Student: The target is a pyridoxamine 5'-phosphate oxidase family protein from Halobacteria: MDKISYEYTFGMDDTDIDDILREHEVGVLALADDSTAYAVPVAFHYDGSSLYIRLTSDGSSTKMAFLEATADACLCLYDIERADTYWSIIVRGPLQELSDEEQSAFDETAVNESFRQLPVFDQDVEALDVEIYELEMEAVTGRERGT

The starting design is an antibody Fv: VH: EVQLVESGGGLVQPGGSLRLSCAASGFTIRTLAMNWVRQAPGKGLEWVGEIRTTLKEITTHYAESVKGRFTISRDDSKNSLYLQMNSLKTEDTAVYYCARNTRSLGGVKGDDLAFDPWGQGTTVTVSS VL: DIVMTQTPLSLSVTPGQPASISCKSSQSLVSRFGRTYLNWVLQKPGQSPQRLIYEASNRFSGVPDRFSGSGSGTDFTLKISRVEAEDVGVYYCMQEDDLLTFGQGTKLEIK

This is the structural model for those sequences.
Amino acid sequence: MDKISYEYTFGMDDTDIDDILREHEVGVLALADDSTAYAVPVAFHYDGSSLYIRLTSDGSSTKMAFLEATADACLCLYDIERADTYWSIIVRGPLQELSDEEQSAFDETAVNESFRQLPVFDQDVEALDVEIYELEMEAVTGRERGT
Amino acid sequence: EVQLVESGGGLVQPGGSLRLSCAASGFTIRTLAMNWVRQAPGKGLEWVGEIRTTLKEITTHYAESVKGRFTISRDDSKNSLYLQMNSLKTEDTAVYYCARNTRSLGGVKGDDLAFDPWGQGTTVTVSS
Amino acid sequence: DIVMTQTPLSLSVTPGQPASISCKSSQSLVSRFGRTYLNWVLQKPGQSPQRLIYEASNRFSGVPDRFSGSGSGTDFTLKISRVEAEDVGVYYCMQEDDLLTFGQGTKLEIK
Repeated sequence: MDKISYEYTFGMDDTDIDDILREHEVGVLALADDSTAYAVPVAFHYDGSSLYIRLTSDGSSTKMAFLEATADACLCLYDIERADTYWSIIVRGPLQELSDEEQSAFDETAVNESFRQLPVFDQDVEALDVEIYELEMEAVTGRERGT
Repeated sequence: EVQLVESGGGLVQPGGSLRLSCAASGFTIRTLAMNWVRQAPGKGLEWVGEIRTTLKEITTHYAESVKGRFTISRDDSKNSLYLQMNSLKTEDTAVYYCARNTRSLGGVKGDDLAFDPWGQGTTVTVSS
Repeated sequence: DIVMTQTPLSLSVTPGQPASISCKSSQSLVSRFGRTYLNWVLQKPGQSPQRLIYEASNRFSGVPDRFSGSGSGTDFTLKISRVEAEDVGVYYCMQEDDLLTFGQGTKLEIK
């Protein structure tokens, strides 16, 4: 019986995960309400201690309902575009909105400038509700191709 | 403006202790790998040690020549780096610099990197 | 520890002429994610060190275009296309891949 050939991946060490999280600005945030999933591309910023996610709202209740319902969120990022770079990282944990004071500090900081700009509605950015969440990193795993 | 200012150097006898400080401005050191580097008179640059944060964990590493005698610490509220030097030897005589590690800047683009000077250093002289 | 070896250790150059400094590492400085953690540092007489090049080939802001870095893996080169009087000093290669280590330095003089 013939077996299908597989390319194996390996667990990534903490230093490599840290480097990648510092170097990247965009991932997919997965939220859940019971067994219903919701996933959205998000800008994030990781500084070695904390992971921050910028979320915007156009007044839609769907994203907010999932944010309210989600006990543990998942941020996923990966790169498979180049033959010599195969990796994925998953960060899991609860989301916690920053306080009004902490959020105000982001409005004028270099950290806010570090967030990757994502497409927004044909509105002034100042008209959108922008909230900063911290993703508590309860579980962080990385996989990579062996080199 | 990005700036590092070392202080706390001086004359000390062999076996003595000294604590160096490095005050950072224009950037936050909590998220970076920060290094101590020294230069003995007439000699090249020599790495002394580092402190960094990796996935919430703070770690330190030291050159073999100072391990067990030197301790690096950080005060995030003062944006300052410290080098505690114990059991000093004459070969520890040097100008001491602090420097940031550019690898730990992560995805910072080249256009966003300012000219990254070191401070003036602080001189430690160990002699009887 | 990664050992960094520079050649030549001393270099005397007529103003306006090119200069080239070689640096070799005892192991590859290319991370398994494609980044190369090799820097070039200049210490002018009586001054503190200053960075010129990061990631083998990228100039820090404010560094003149006559400085260029190249190389990959274990072999790296710093070139100065036209040496000027202000370029005098000691040049170090420095790796940041595994902790931090310096080459021995190359003293550049004008003559």

How does it sit?

Tutor: Structures and outcomes here are all computed, not measured. Numbering runs sequentially along each chain, with no antibody scheme.

The site is largely acidic. Heavy-chain Arg30 pairs with target Asp47, and heavy-chain Arg103 with Asp19. Light-chain Arg32 pairs with target Asp16 and Glu144, and light-chain Arg35 with Glu23. Heavy-chain Leu55 rests against target Asp14, Ile17 and Tyr46, while several heavy-chain backbone groups hydrogen-bond to target Arg22.

Student: Would you keep or drop heavy-chain p.Thr31Arg + p.Leu55Phe with light-chain p.Arg35Asp?

Tutor: Drop it; predicted binding suffers. No reliable pose emerges. Light-chain Asp35 may repel target Glu23, the arginine's former partner, but the substitutions cannot be separated.

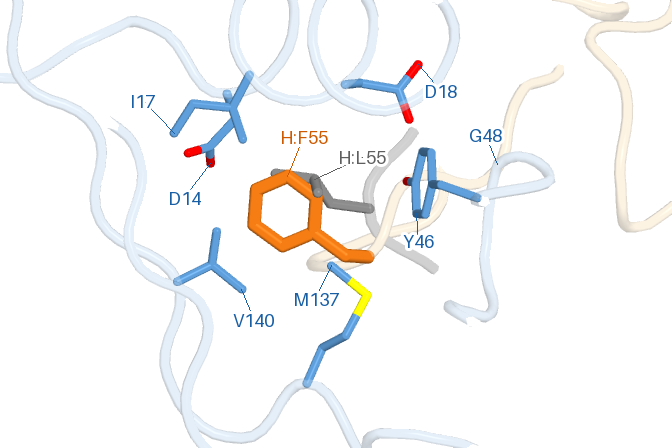
Heavy-chain p.Leu55Phe, old side chain gray and new orange, with target residues including Ile17 and Tyr46 in blue. Each close-up shows one of several predicted models, with close polar atoms joined by dashes; the description keeps to bonds found in a majority of the models.

Student: Is binding worse or better with heavy-chain p.Thr31Leu + p.Ser104Gly + p.Gly106Glu + p.Gly107Glu?

Tutor: Worse, as modelled. The original residues all lie by target Arg22, and the new contacts are uncertain. Adding glutamates to CDR-H3 may be unfavorable against so acidic a surface.

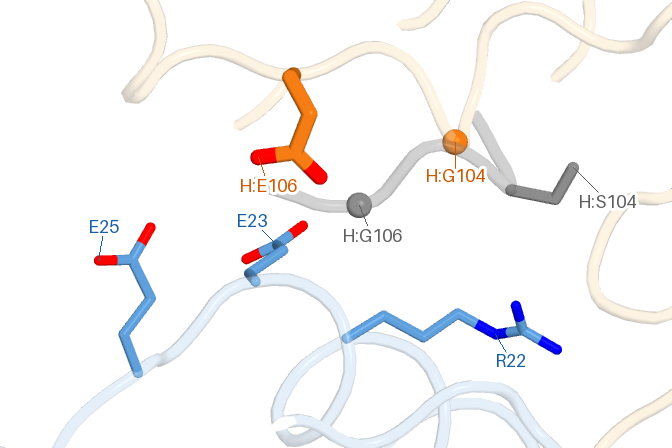
Heavy-chain p.Gly106Glu + p.Ser104Gly overlaid on the earlier pose, with target Arg22, Glu23 and Glu25.

Student: Does heavy-chain p.Leu55Phe + p.Arg103Glu push affinity up or down?

Tutor: Down, by prediction, with no dependable placement. Reversing the charge that pairs with target Asp19 is a plausible cause, though the bulkier phenylalanine may contribute.

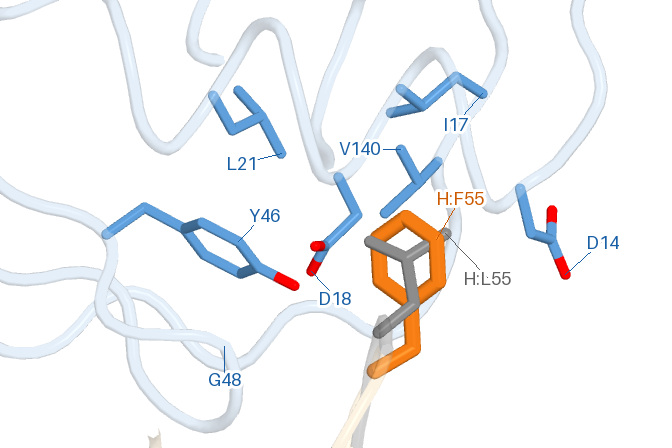
Heavy-chain p.Leu55Phe beside target Ile17, Leu21 and Tyr46.

Student: Would you keep heavy-chain p.Thr53Leu?

Tutor: Keep it; predicted binding improves, making this the baseline. Both residues, in CDR-H2, lie against target Gly48 and Ser49 and bond through their backbone to Arg22. Heavy-chain Ser104 loses its bond to that arginine, so the contacts don't explain the gain.

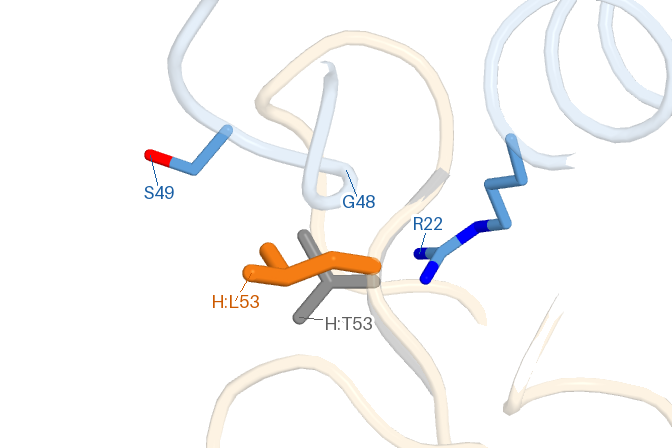
Heavy-chain p.Thr53Leu beside target Arg22, Gly48 and Ser49.

Student: Is binding worse or better with heavy-chain p.Leu53Glu?

Tutor: Far worse in the prediction, which finds no convincing pose. Threonine and leucine both fit beside target Gly48 and Ser49, suggesting that the negative charge is the problem.

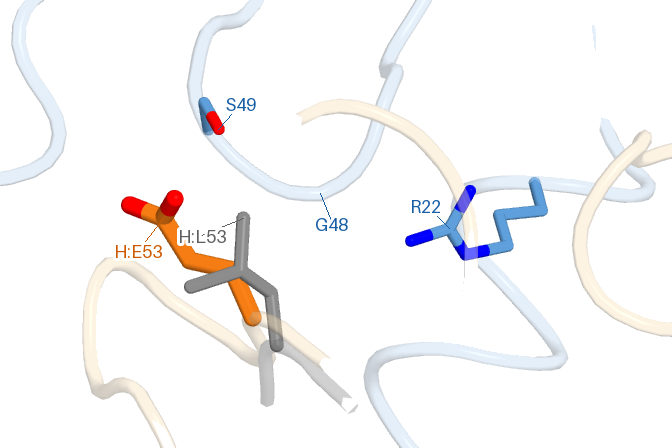
Heavy-chain p.Leu53Glu beside target Arg22, Gly48 and Ser49.

Student: Which way does heavy-chain p.Ser104Tyr with light-chain p.Arg32Lys move affinity?

Tutor: Up, as computed, and both enter the baseline. Where serine only grazes target Arg22, tyrosine lies against it and hydrogen-bonds to target Asp19. The lysine retains the bridges to target Asp16 and Glu144 but gives up touching Ile20, and light-chain Arg35 loses its bridge. The tyrosine's broader surface may outweigh those losses.

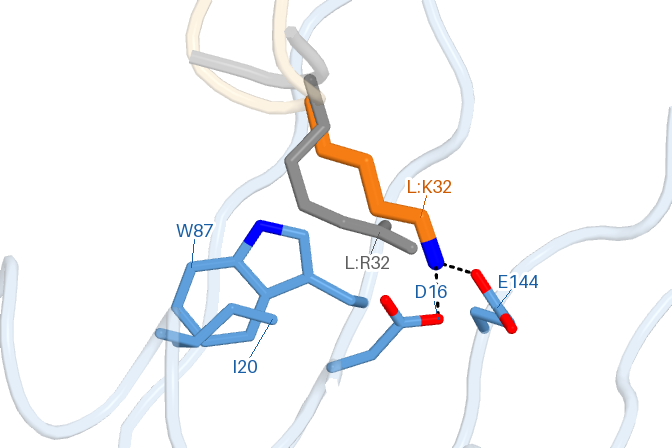
Light-chain p.Arg32Lys beside target Asp16, Ile20 and Glu144.

Student: Keep or drop heavy-chain p.Leu53Thr + p.Thr102Ser with light-chain p.Lys32Arg?

Tutor: Keep it as the baseline; modelled binding improves. Light-chain Arg32 again touches target Ile20, and light-chain Arg35 regains target Glu23. In the heavy chain, Thr53 holds the same contacts and position 102 still has no lasting ones. That chain's Leu55 reaches target Val140 but loses a hydrogen bond to Asp18, while its Arg30 loses one to target Ser49. No single substitution can take the credit.

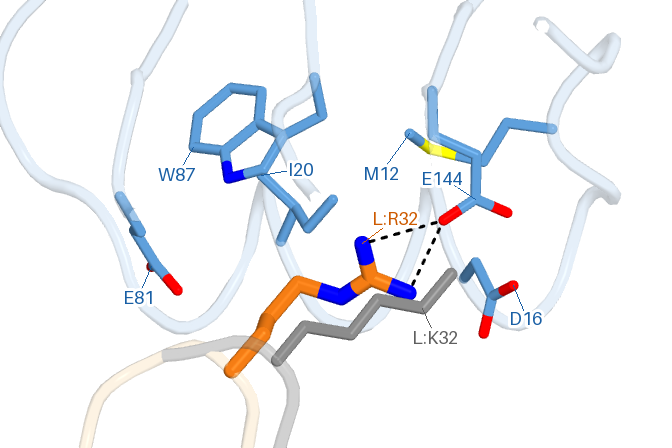
Light-chain p.Lys32Arg beside target Asp16, Ile20 and Glu144.

Student: Is binding worse or better with heavy-chain p.Arg30Asn and light-chain p.Phe33Trp?

Tutor: Predicted to be far worse, with no trustworthy pose. Asparagine cannot replace the CDR-H1 salt bridge to target Asp47. Tryptophan may also be too large where phenylalanine meets target Asp19, Ile20, Glu23 and His24.

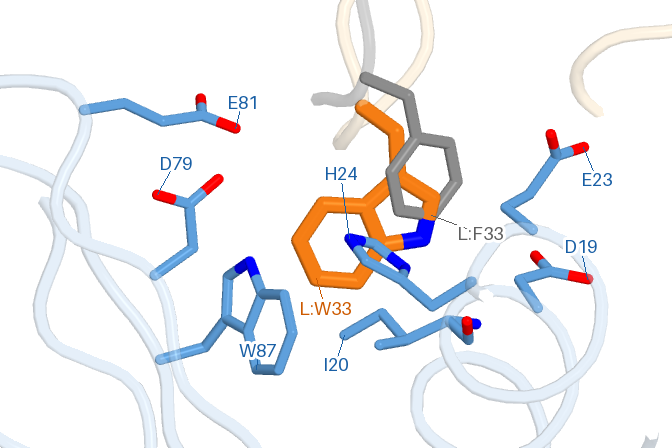
Light-chain p.Phe33Trp overlaid on the earlier pose, with target Ile20, Glu23 and His24.

Student: Does heavy-chain p.Arg103Asn push affinity up or down?

Tutor: Sharply down, by prediction, and the placement becomes uncertain. This substitution alone removes the charge facing target Asp19, which suggests that the salt bridge is an anchor.

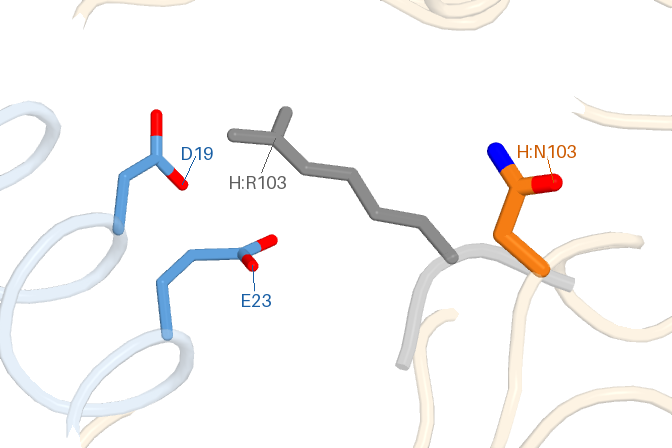
Heavy-chain p.Arg103Asn overlaid on the earlier pose, with target Asp19 and Glu23.

Student: Would you keep heavy-chain p.Thr54Ile + p.Tyr104Leu + p.Lys109Arg with light-chain p.Arg35Lys?

Tutor: Keep it; expected binding improves, and all four join the baseline. Heavy-chain Ile54 adds target Thr15 to its contacts with Asp14 and Asp18. Heavy-chain Leu104 stays against target Arg22, and heavy-chain Arg109 now brushes target Ser114. Light-chain Lys35 preserves the bridge to target Glu23. The isoleucine's wider coverage of the helix may help, but it isn't tested alone.

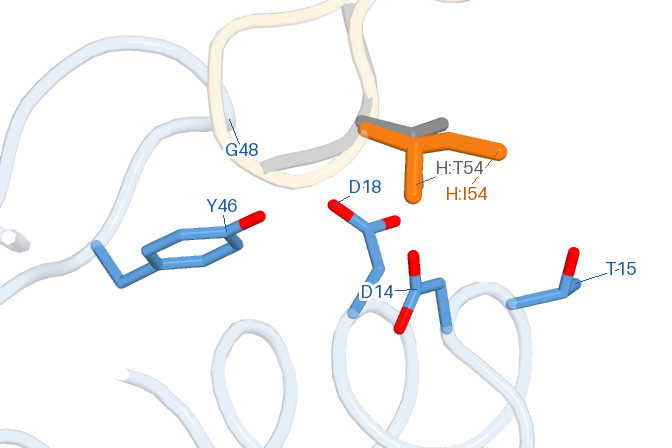
Heavy-chain p.Thr54Ile beside target Asp14, Thr15 and Asp18.

Student: Is binding worse or better with heavy-chain p.Ile54Met + p.Arg103Leu + p.Gly106Ile and light-chain p.Phe33Met?

Tutor: Much worse, as modelled. Heavy-chain Met54 keeps the same neighbors and heavy-chain Ile106 reaches target His45, but the bridges to target Asp19 and Glu23 disappear. Light-chain Met33 also misses target Asp19 and His24. Losing heavy-chain Arg103 is a likely contributor, given the asparagine result.

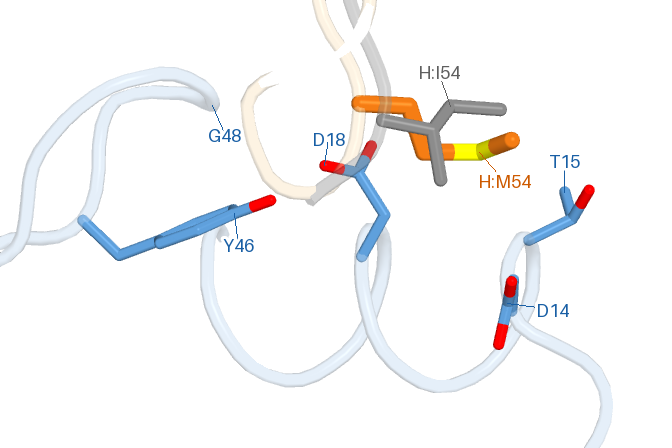
Heavy-chain p.Ile54Met beside target Asp14, Thr15 and Asp18.

Student: Does heavy-chain p.Gly107Glu move affinity up or down?

Tutor: Neither direction, it seems from the prediction, so the baseline stays. Glycine's backbone bond to target Arg22 goes, as does light-chain Tyr37's hydrogen bond to target Glu23, and glutamate finds no stable partner. The contacts don't explain why this costs so little.

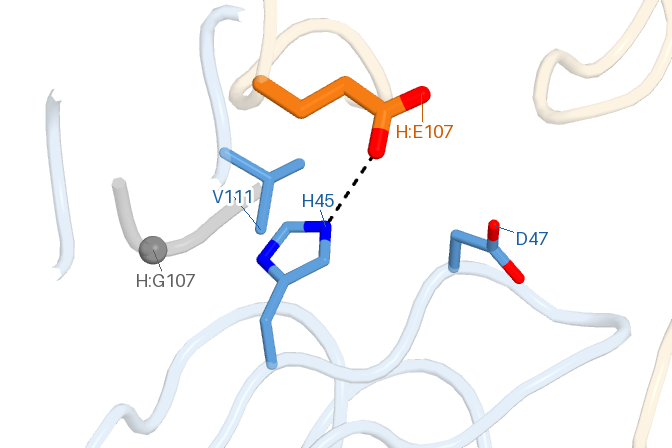
Heavy-chain p.Gly107Glu with target His45, Asp47 and Val111, the old binder overlaid on the new pose.

Student: Keep or drop heavy-chain p.Ile54Thr + p.Leu104Gly?

Tutor: Drop it; predicted binding suffers badly, leaving no clear pose. Threonine at 54 is tolerated in earlier baselines, so I suspect the glycine, which has no side chain to lay against target Arg22 and may loosen CDR-H3. Both could contribute.

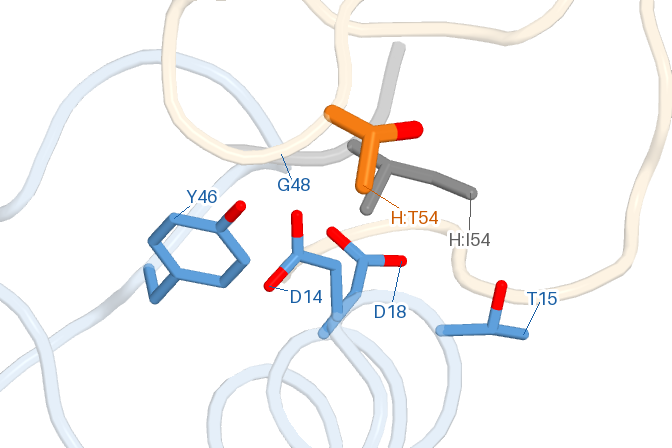
Heavy-chain p.Ile54Thr beside target Asp14, Thr15 and Asp18.

Student: Is binding worse or better with heavy-chain p.Leu55Phe alone?

Tutor: Worse, by prediction. The ring keeps leucine's contacts and adds target Leu21, but neighboring heavy-chain Lys56 comes away from target Met137. Perhaps the extra bulk disturbs how CDR-H2 sits; touching more residues need not mean fitting better.

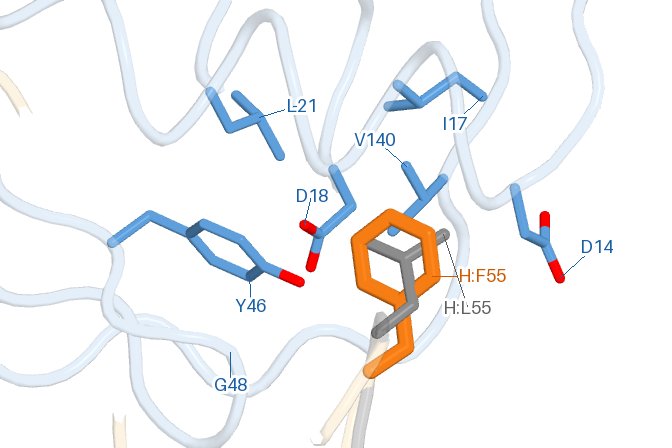
Heavy-chain p.Leu55Phe beside target Ile17, Leu21, Tyr46 and Val140.

Student: Which way does heavy-chain p.Arg30Glu + p.Ile54Arg push affinity?

Tutor: Far down, as computed, without a credible pose. Glutamate would face target Asp47 with a like charge, replacing an arginine that bonds to both Asp47 and Ser49. Arginine at 54 might also fit poorly against the helix, despite the acids nearby.

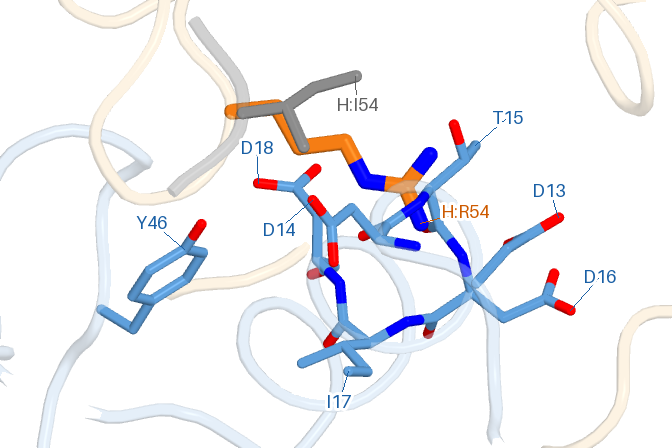
Heavy-chain p.Ile54Arg overlaid on the earlier pose, with target Asp14, Thr15 and Asp18.

Student: Would you keep heavy-chain p.Val108Ile?

Tutor: Either way; predicted binding hardly shifts, and the baseline retains valine. Valine only skims target His45, Val111 and Ser114, and isoleucine makes no persistent contact, so this position probably contributes little.

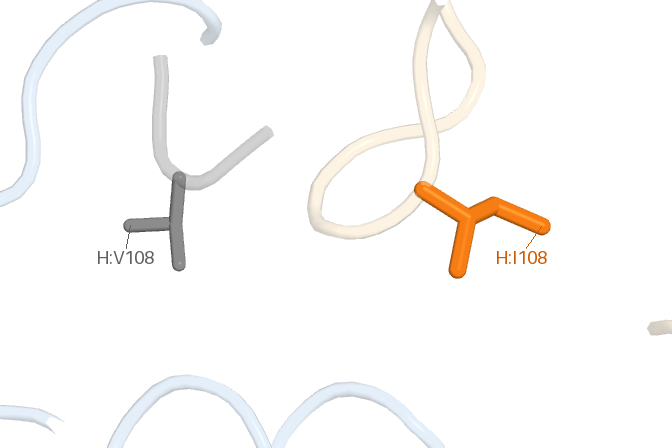
Heavy-chain p.Val108Ile, the old binder overlaid on the new pose, with no target residue near enough to draw.

Student: Is binding worse or better with light-chain p.Arg32Met?

Tutor: Far worse, as modelled. This CDR-L1 position loses its bridges to target Asp16 and Glu144 and its contact with Ile20. The binder shifts, parting heavy-chain Thr53 from target Ser49 and costing heavy-chain Leu55 its bond to target Gly48 and contact with Val140. Since lysine keeps both bridges, positive charge here seems to steady the whole interface.

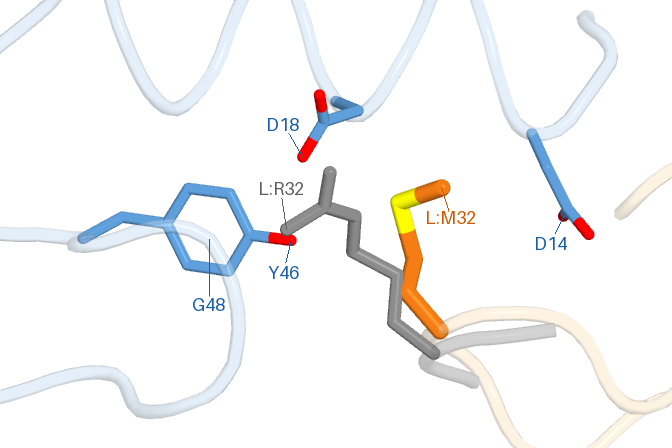
Light-chain p.Arg32Met with target Asp14, Asp18, Tyr46 and Gly48, the old binder overlaid on the new pose.

Student: Which design ranks best overall?

Tutor: The one carrying heavy-chain p.Thr54Ile + p.Thr102Ser + p.Ser104Leu + p.Lys109Arg and light-chain p.Arg35Lys: VH: EVQLVESGGGLVQPGGSLRLSCAASGFTIRTLAMNWVRQAPGKGLEWVGEIRTILKEITTHYAESVKGRFTISRDDSKNSLYLQMNSLKTEDTAVYYCARNSRLLGGVRGDDLAFDPWGQGTTVTVSS VL: DIVMTQTPLSLSVTPGQPASISCKSSQSLVSRFGKTYLNWVLQKPGQSPQRLIYEASNRFSGVPDRFSGSGSGTDFTLKISRVEAEDVGVYYCMQEDDLLTFGQGTKLEIK

Its predicted binding is far better than the starting design's, with moderate confidence in the interface.

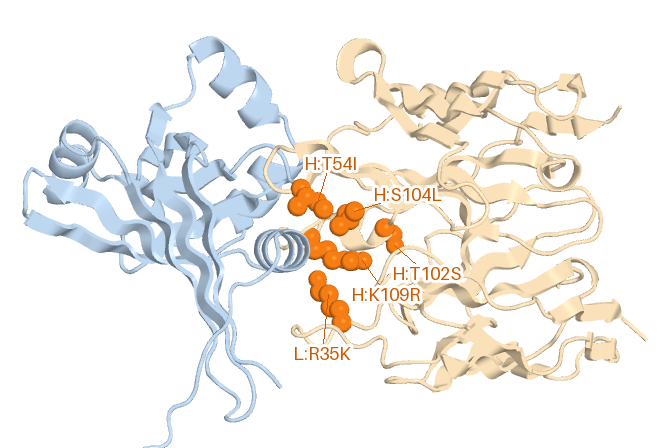
The whole final complex, target pale blue and binder pale orange, with side chains that differ from the start as orange spheres.

Student: What does this target want from a binder?

Tutor: The predictions favor positive charges facing its acids. The clearest cases are heavy-chain Arg103 at target Asp19 and light-chain Arg32 at target Asp16 and Glu144. Combined substitutions also support heavy-chain Arg30 at target Asp47, and lysine or arginine at light-chain 35 for target Glu23.

For packing, they favor leucine over phenylalanine at heavy-chain 55, against target Ile17 and Tyr46. Less directly, they support heavy-chain Ile54 on the helix, leucine or tyrosine at heavy-chain 104 against target Arg22, and light-chain Phe33 by target Ile20.

They argue against neutralizing or reversing the anchoring charges and against glutamate at heavy-chain 53, and probably against glycine at heavy-chain 104.